Designing a minibinder for a winged helix-turn-helix regulator

The target is a winged helix-turn-helix transcriptional regulator from Erysipelothrix inopinata.

Target sequence: MIRIKELEKNNEVNPSQTHIIEMIGSYPQTTANEITEHLNVTKGLVSQLIKELVEHGYVIQKTDKSDKRIKRLSLTDNGLRIYRYHAECHNILIDTLEDNLTPDEQETFMKGLDLLNQALKEYEK

Starting binder: PSPLEELAERVERLLEERGADEETRQAARDIFNLARKVERRTGDEAKVRVVISEIEYAVGPALNQ

Folding the sequences together gives this model.
């Protein structure tokens, strides 16, 4: 379990970059196209975020051995650290809601997050 | 203005800019009302930051652009 103090120190990536890291961590050797389809955002945005993450040492991009047009993605150790940190943040959210809200309120919060996520997925700028 | 209130204002502006329907706007109001309840009850600022971060994550890339 990640300590809350470590969470405060690990906001070095923005939510957009975190979404990319989560996709790569959950689907090892995935591609930009697969990420684009899952996140329902533009290819241009996904490509930009991947480029930033590679440049900053969170993501590795390698050409597929069988098809040189395919670029496969994986996380570096730093990328894995961010992936685990985000997963623990989600666990801490669930516990925090359980400690402070009724079950009906918890459901309202989580369904609302899902609705916001769906409504805002297709944004550019 | 607290970090939670700053986020609420940013999300409200974003929803207005995108022409979000009433269901979506109500979901945002519900989330922030409940987040304020958590803030009042917990007394733990770090937990409130986690709530804020998870809302930011759910809203996604446009919030940071």
């Amino acid at each position: 379990m990640i300590r809350i103090k470590e969470l405060e120190k690990n906001n070095e990536v923005n939510p957009s970059q975190t979404h990319i890291i989560e996709m790569i961590g959950s689907y090892p050797q995935t591609t930009a196209n697969e990420i684009t389809e899952h996140l329902n955002v533009t290819k241009g945005l996904v490509s930009q975020l991947i480029k930033e993450l590679v440049e900053h040492g969170y993501v590795i991009q390698k050409t597929d051995k069988s098809d040189k047009r395919i670029k496969r993605l994986s996380l570096t150790d730093n990328g894995l650290r961010i992936y685990r940190y985000h997963a623990e943040c989600h666990n801490i959210l669930i516990d925090t809601l359980e400690d402070n809200l009724t079950p009906d309120e918890q459901e309202t919060f989580m369904k609302g997050l899902d609705l916001l996520n769906q409504a805002l997925k297709e944004y550019e700028k | 203005p607290s970090p939670l209130e700053e986020l609420a204002e940013r999300v409200e502006r974003l929803l207005e800019e995108r022409g979000a329907d009433e269901e979506t706007r109500q979901a945002a109001r519900d989330i922030f009302n409940l987040a304020r309840k958590v803030e009042r009850r917990t007394g733990d600022e770090a937990k409130v930051r986690v709530v804020i971060s998870e809302i930011e994550y759910a809203v996604g890339p446009a919030l940071n652009q």

The structures and binding effects here are all model predictions, so experiments might show something different.

1. What do L14N, I31R and N64H do to the starting binder? Prediction: This design binds worse, so the start remains the running best. Binder Ile31 sits against target Phe109, Gly112, Leu113 and Leu116. Arginine loses Leu116, and its charge probably suits this nonpolar patch poorly. Binder Asn14 only grazes target Leu120, where leucine rested, while binder His64 gains contact with target Asn14.

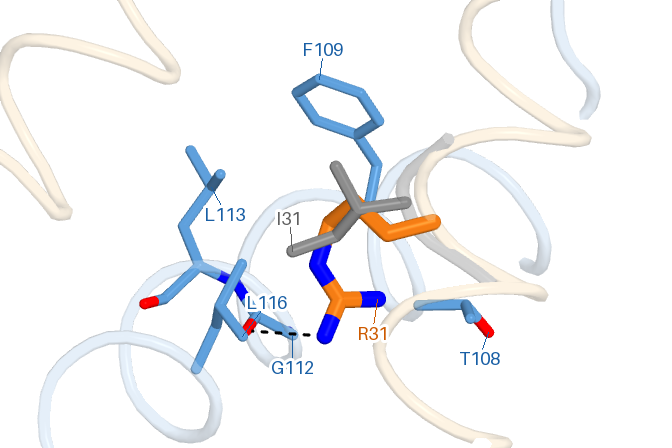
I31R beside target Phe109, Gly112, Leu113 and Leu116, with the old side chain gray, the new one orange and target residues blue. Throughout, dashed lines are the polar contacts of just the one model drawn; the text goes by what most predictions agree on, which may be fewer bonds.

2. How does the binder fare with E45P, A62G and N64M? Prediction: Binding is about the same, and the swaps are dropped. All three lie in binder helix 3 and make little contact before or after. Position 45 has no steady partner, Gly62 brushes target Glu124, and Met64 skims target Ser16.

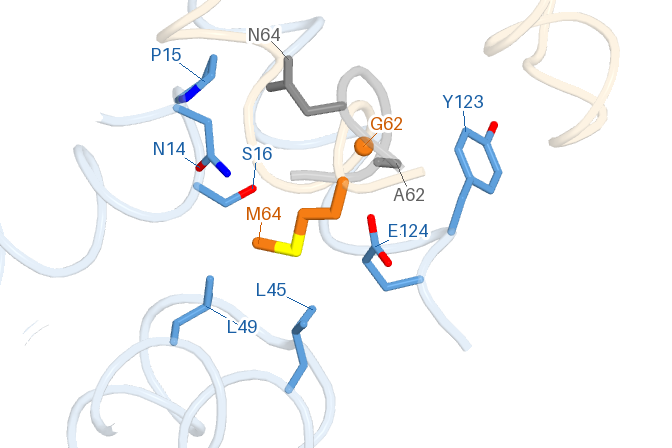
N64M and A62G, with target Asn14, Pro15, Ser16 and Glu124.

3. What follows from L14F, L34Y and Y57H? Prediction: The design binds about as well as the start, which stays the running best. Binder Phe14 adds target Tyr123, while binder Tyr34 loses target Phe109. Binder His57 hydrogen-bonds to target His19 but gives up Glu22 and His86. The hydrogen bond from binder Glu54 to target His90 also goes. Gains and losses may offset each other.

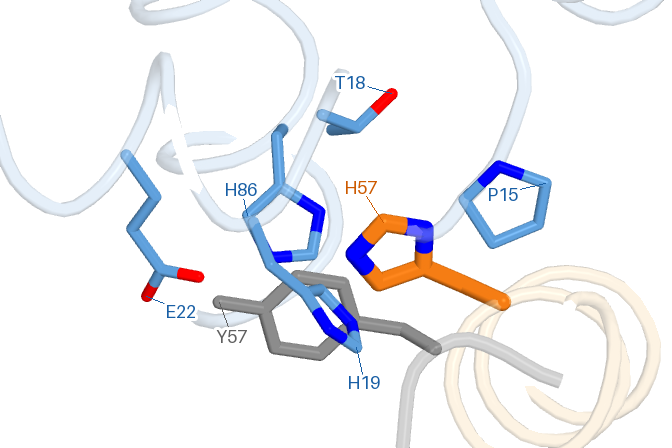
Y57H among target Thr18, His19, Glu22 and His86.

4. What happens with E45P, A46V and P61Y? Prediction: This design binds better and becomes the running best, carrying all three swaps forward. In helix 3, binder Pro61 meets only target Ser16, whereas tyrosine reaches His19, Leu39, Val41 and Lys121 and hydrogen-bonds to His19. That broader footprint is the likeliest explanation, though the swap is not tested alone. Binder Val46 keeps target Ile4, binder Pro45 has no steady partner, and binder Arg49 gains target Leu7.

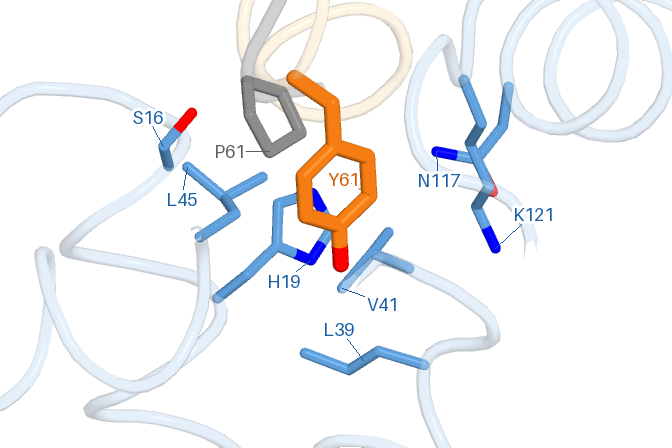
P61Y with target Ser16, His19, Leu39, Val41 and Lys121.

5. How do L34R, E54L and Y57I affect binding? Prediction: The design binds far worse and is dropped. It has no reliable modelled placement, so its new contacts are unknown. Plausibly, arginine sits badly where binder Leu34 met target Leu101 and Phe109. Binder Leu54 and Ile57 also cannot make the earlier side-chain hydrogen bonds to target His90 and Glu22.

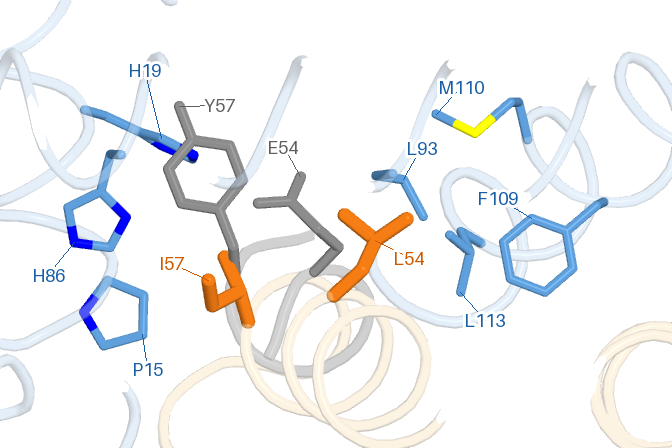
E54L and Y57I, with target His19, His86 and Leu93.

6. What comes of K37R, P45R and E54V? Prediction: Binding is worse, and the running best stands. Binder Glu54 hydrogen-bonds to target His90 and lies against Leu93; the short, nonpolar valine keeps only Leu93. This seems the likeliest cost, since binder Arg37 preserves the salt bridge to target Glu105 and binder position 45 still has no steady contact.

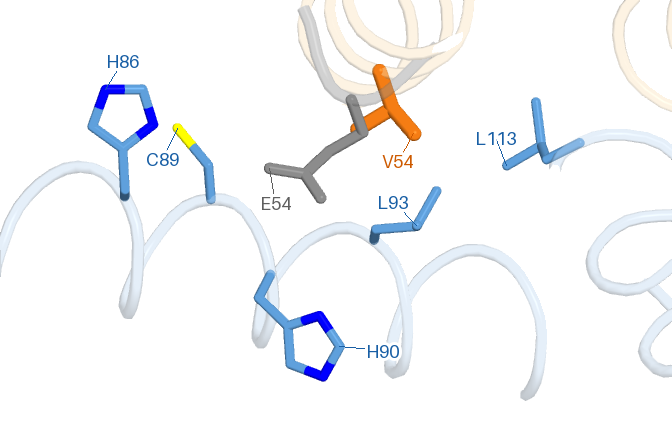
E54V beside target Cys89, His90 and Leu93.

7. Where do L34F, Y61F and Q65E leave the binder? Prediction: It binds about the same, so none is kept. Binder Phe34 retains all of leucine's partners. Binder Phe61 loses the hydrogen bond to target His19 yet still covers His19, Leu39 and Val41, suggesting that the ring matters more than the hydroxyl. At the binder's tip, Glu65 gives up only a faint contact with target Leu45.

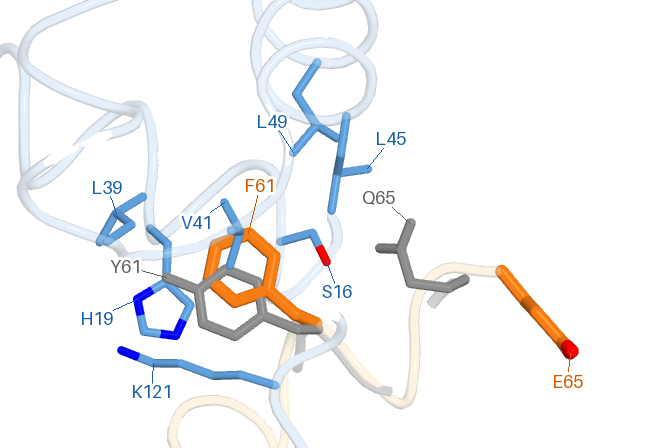
Y61F and Q65E, with target His19, Leu39, Val41 and Leu45.

8. What is the effect of E23L, A27K and E56L? Prediction: The design binds far worse, with no dependable bound arrangement, and is dropped. In the running best, binder Glu23 and Ala27 in helix 2 both meet target Leu115, while binder Glu56 grazes target Pro15. A long, charged lysine may not fit alanine's space, but no contacts are available to confirm this.

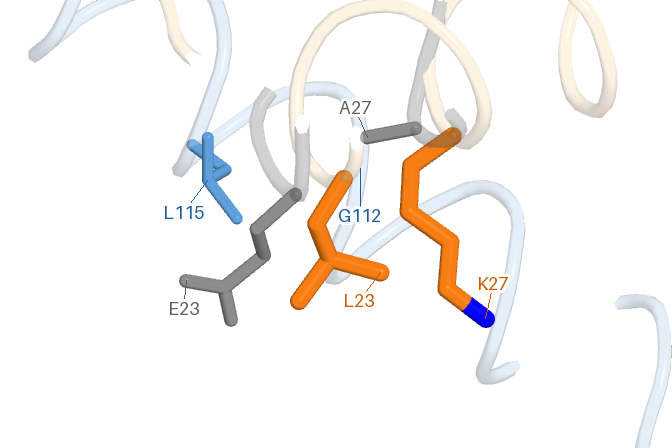
A27K and E23L laid onto the earlier design's pose, with target Gly112 and Leu115.

9. How does a design with L34W, V38I and K47G compare? Prediction: It binds far worse than the running best, which stays. Binder Trp34 keeps leucine's partners, Ile38 trades target Leu101 for Thr96, and binder Gly47 nearly lets go of that threonine. Binder Ala28, Asp30 and Lys37 also lose contacts. Bulky tryptophan may displace helix 2, and flexible glycine may destabilize helix 3.

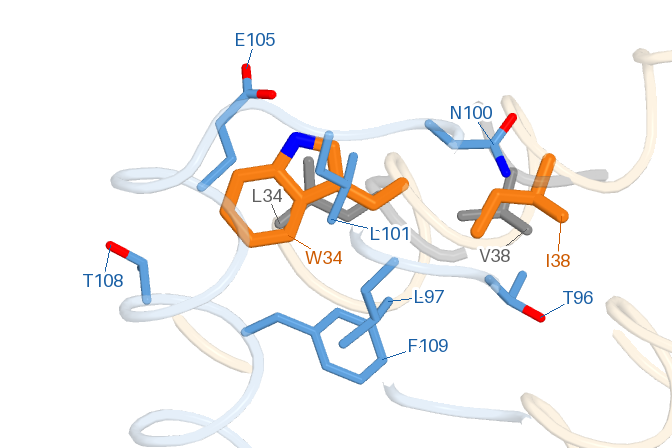
L34W and V38I, with target Thr96, Asn100, Leu101 and Phe109.

10. What do K37R, A58L and N64V bring? Prediction: Worse binding, so they are dropped. Binder Arg37 keeps the salt bridge to target Glu105. Binder Leu58 still meets target Leu113 but loses alanine's backbone hydrogen bond to Asn117, and binder Val64 loosens from target Asn14. The bond from binder Glu54 to target His90 disappears too, perhaps because the larger leucine nudges helix 3.

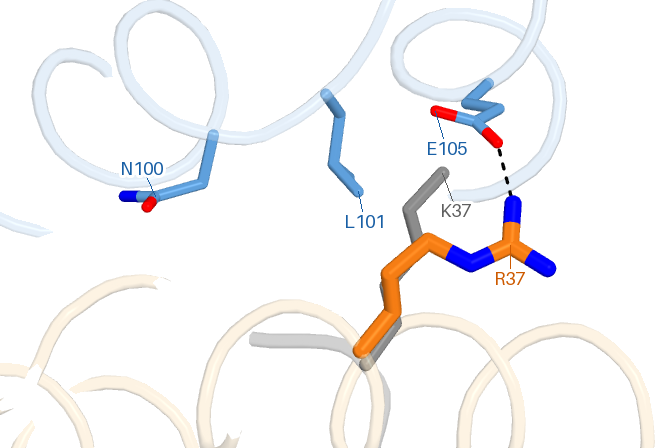
K37R beside target Asn100, Leu101 and Glu105.

11. How does binding respond to L14R, E23V and R41L? Prediction: It stays about level, and the running best is unchanged. Binder Arg14 and Val23 only skim target Leu120 and Leu115, respectively. Binder Leu41 stays against target Asn100 without arginine's hydrogen bond to its backbone. The weakened contacts appear dispensable here, although a new salt bridge from binder Lys47 to target Asp99 may compensate.

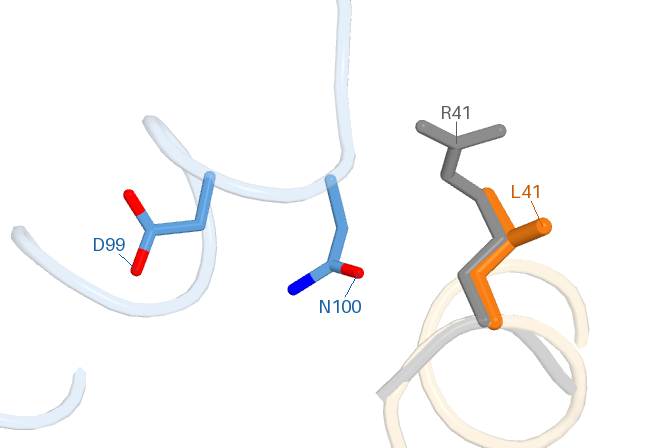
R41L next to target Asp99 and Asn100.

12. What results from L34V, R41K and D44N? Prediction: This design binds worse and is set aside. Binder Val34 keeps target Leu101 and Phe109 but loses Glu105 and Thr108. Its shorter reach is the probable cause, as binder Lys41 preserves the hydrogen bond to the backbone of target Asn100, and binder loop position 44 has no steady contact either way.

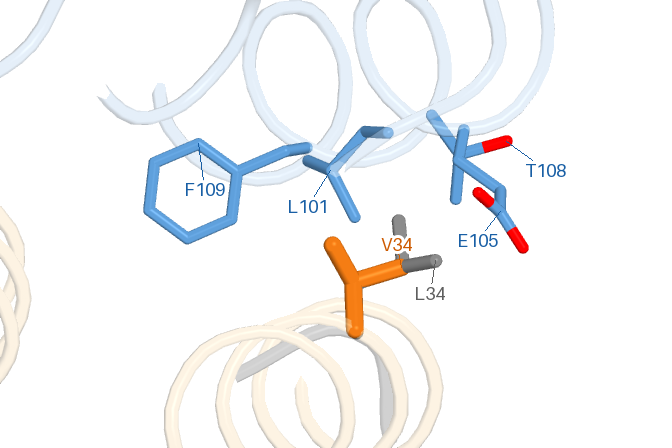
L34V with target Leu101, Glu105, Thr108 and Phe109.

13. What if the binder carries L34P, A35F and R41W? Prediction: It binds far worse, and the swaps are discarded. No trustworthy complex emerges. Proline probably distorts binder helix 2 just where Leu34 met target Leu101 and Phe109. The large rings could also crowd the spots where binder Ala35 grazed target Phe109 and binder Arg41 bonded to target Asn100.

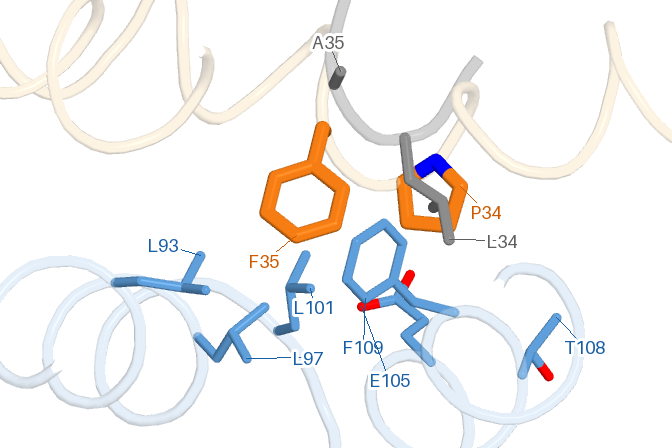
L34P and A35F, with target Leu101, Glu105, Thr108 and Phe109.

14. How do Y57R, A58L and A62F play out? Prediction: The design binds worse, leaving the running best in place. Binder Arg57 forms a salt bridge with target Glu22, and binder Phe62 adds target Lys121 and Glu124, so new contacts alone are not enough. As in design 10, A58L comes with lost hydrogen bonds to target Asn117 and His90, suggesting that this position needs a small residue.

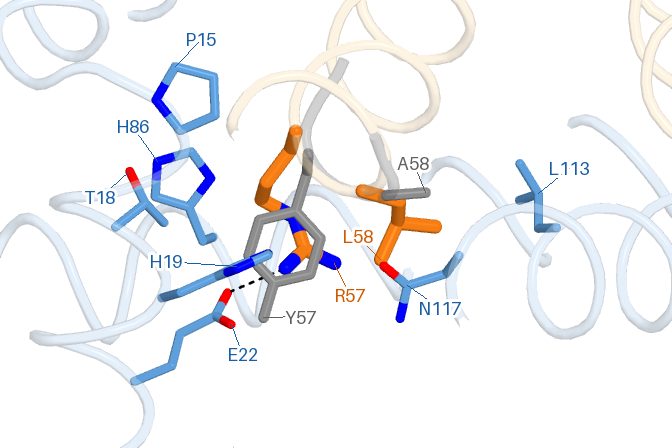
Y57R and A58L, with target His19, Glu22, Leu113 and Asn117.

15. What changes with R18N, V51W and Y57R? Prediction: The binder binds worse, and nothing carries forward. Binder Arg57 makes a salt bridge to target Glu22 but loses tyrosine's contacts with Thr18, His19 and His86. Binder Asn18 gains target Tyr123. Binder Trp51 adds target Thr96 and Leu97, yet its bulk may shift helix 3, since binder Lys47, Val50 and Glu54 each lose an interaction.

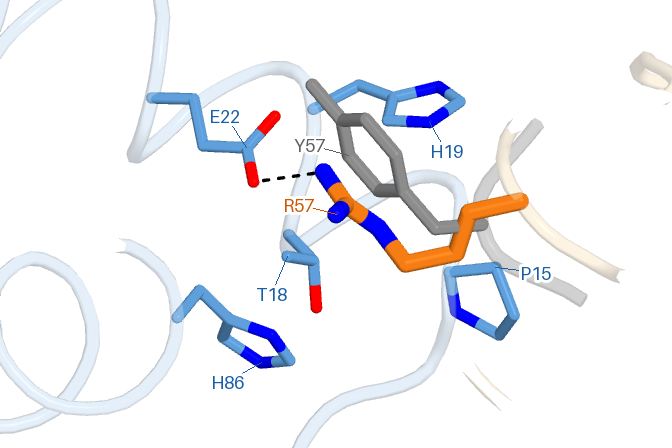
Y57R among target Thr18, His19, Glu22 and His86.

16. How does the binder do with I31W, R41Q and Y57Q? Prediction: Binding is far worse, so the running best holds. Binder Trp31 hydrogen-bonds to the backbone of target Phe109 but loses Gly112, and may be too large for isoleucine's niche. Binder Gln41 loses the hydrogen bond to target Asn100. Binder Gln57 bonds to target His19 and the Pro15 backbone while giving up Glu22 and His86.

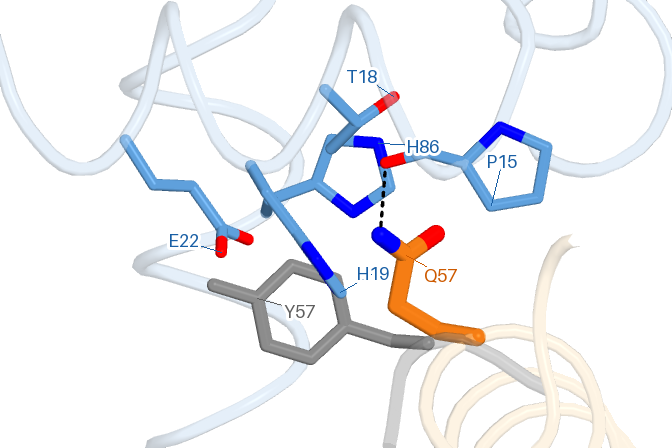
Y57Q with target Pro15, Thr18, His19, Glu22 and His86.

17. What do R41K, S53I and Y57M do together? Prediction: The design binds better and becomes the running best. Binder Met57 loses tyrosine's side-chain hydrogen bonds but keeps target Thr18, His19 and His86 and adds Pro15. Binder Ile53 lightly touches target Leu7, Tyr85, His86 and Cys89, where serine had no steady partner. Binder Lys41 keeps the bond to target Asn100. A better nonpolar fit along helix 3 may explain the gain, though no swap is isolated.

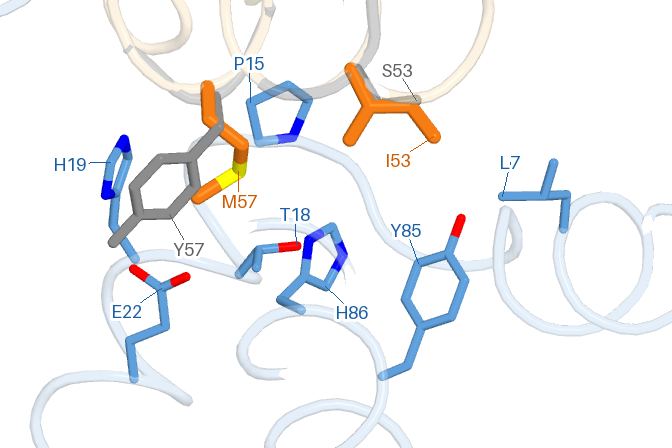
Y57M and S53I, with target Leu7, Pro15, Thr18, His19, Tyr85 and His86.

Design 17 is the best overall and is predicted to bind better than the start. It carries R41K, E45P, A46V, S53I, Y57M and P61Y.

Final binder: PSPLEELAERVERLLEERGADEETRQAARDIFNLARKVERKTGDPVKVRVVIIEIEMAVGYALNQ

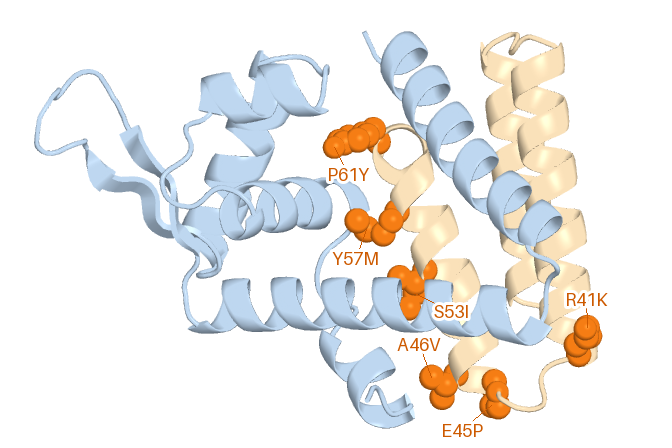
The whole final complex, with the target pale blue, the binder pale orange and side chains that differ from the start as orange spheres.

For this target, the predictions favor an interface carried mainly by binder helices 2 and 3. On helix 2, they favor a medium-sized nonpolar residue at 31, with isoleucine against target Phe109, Gly112 and Leu113. Binder position 34 suits leucine, with phenylalanine or tyrosine tolerated, beside target Leu101 and Thr108. Binder Lys37 supplies a salt bridge to target Glu105, while binder position 41 accepts arginine, lysine or leucine.

On helix 3, they favor binder Glu54 facing target His90, although that hydrogen bond is lost in one design without a net penalty. They also favor methionine at binder position 57 against target Pro15, Thr18, His19 and His86, together with isoleucine at binder position 53. A small alanine suits binder position 58, and an aromatic ring at 61 reaches target His19 and Val41.

The cautions are inferences, because every design combines several swaps. In the binder, the predictions disfavor arginine or tryptophan at 31 and 34, valine or proline at 34, nonpolar replacements at 54, and extra bulk at 27, 51 or 58. Glycine at 47 and arginine, glutamine or isoleucine at 57 likewise appear only in designs predicted to bind worse.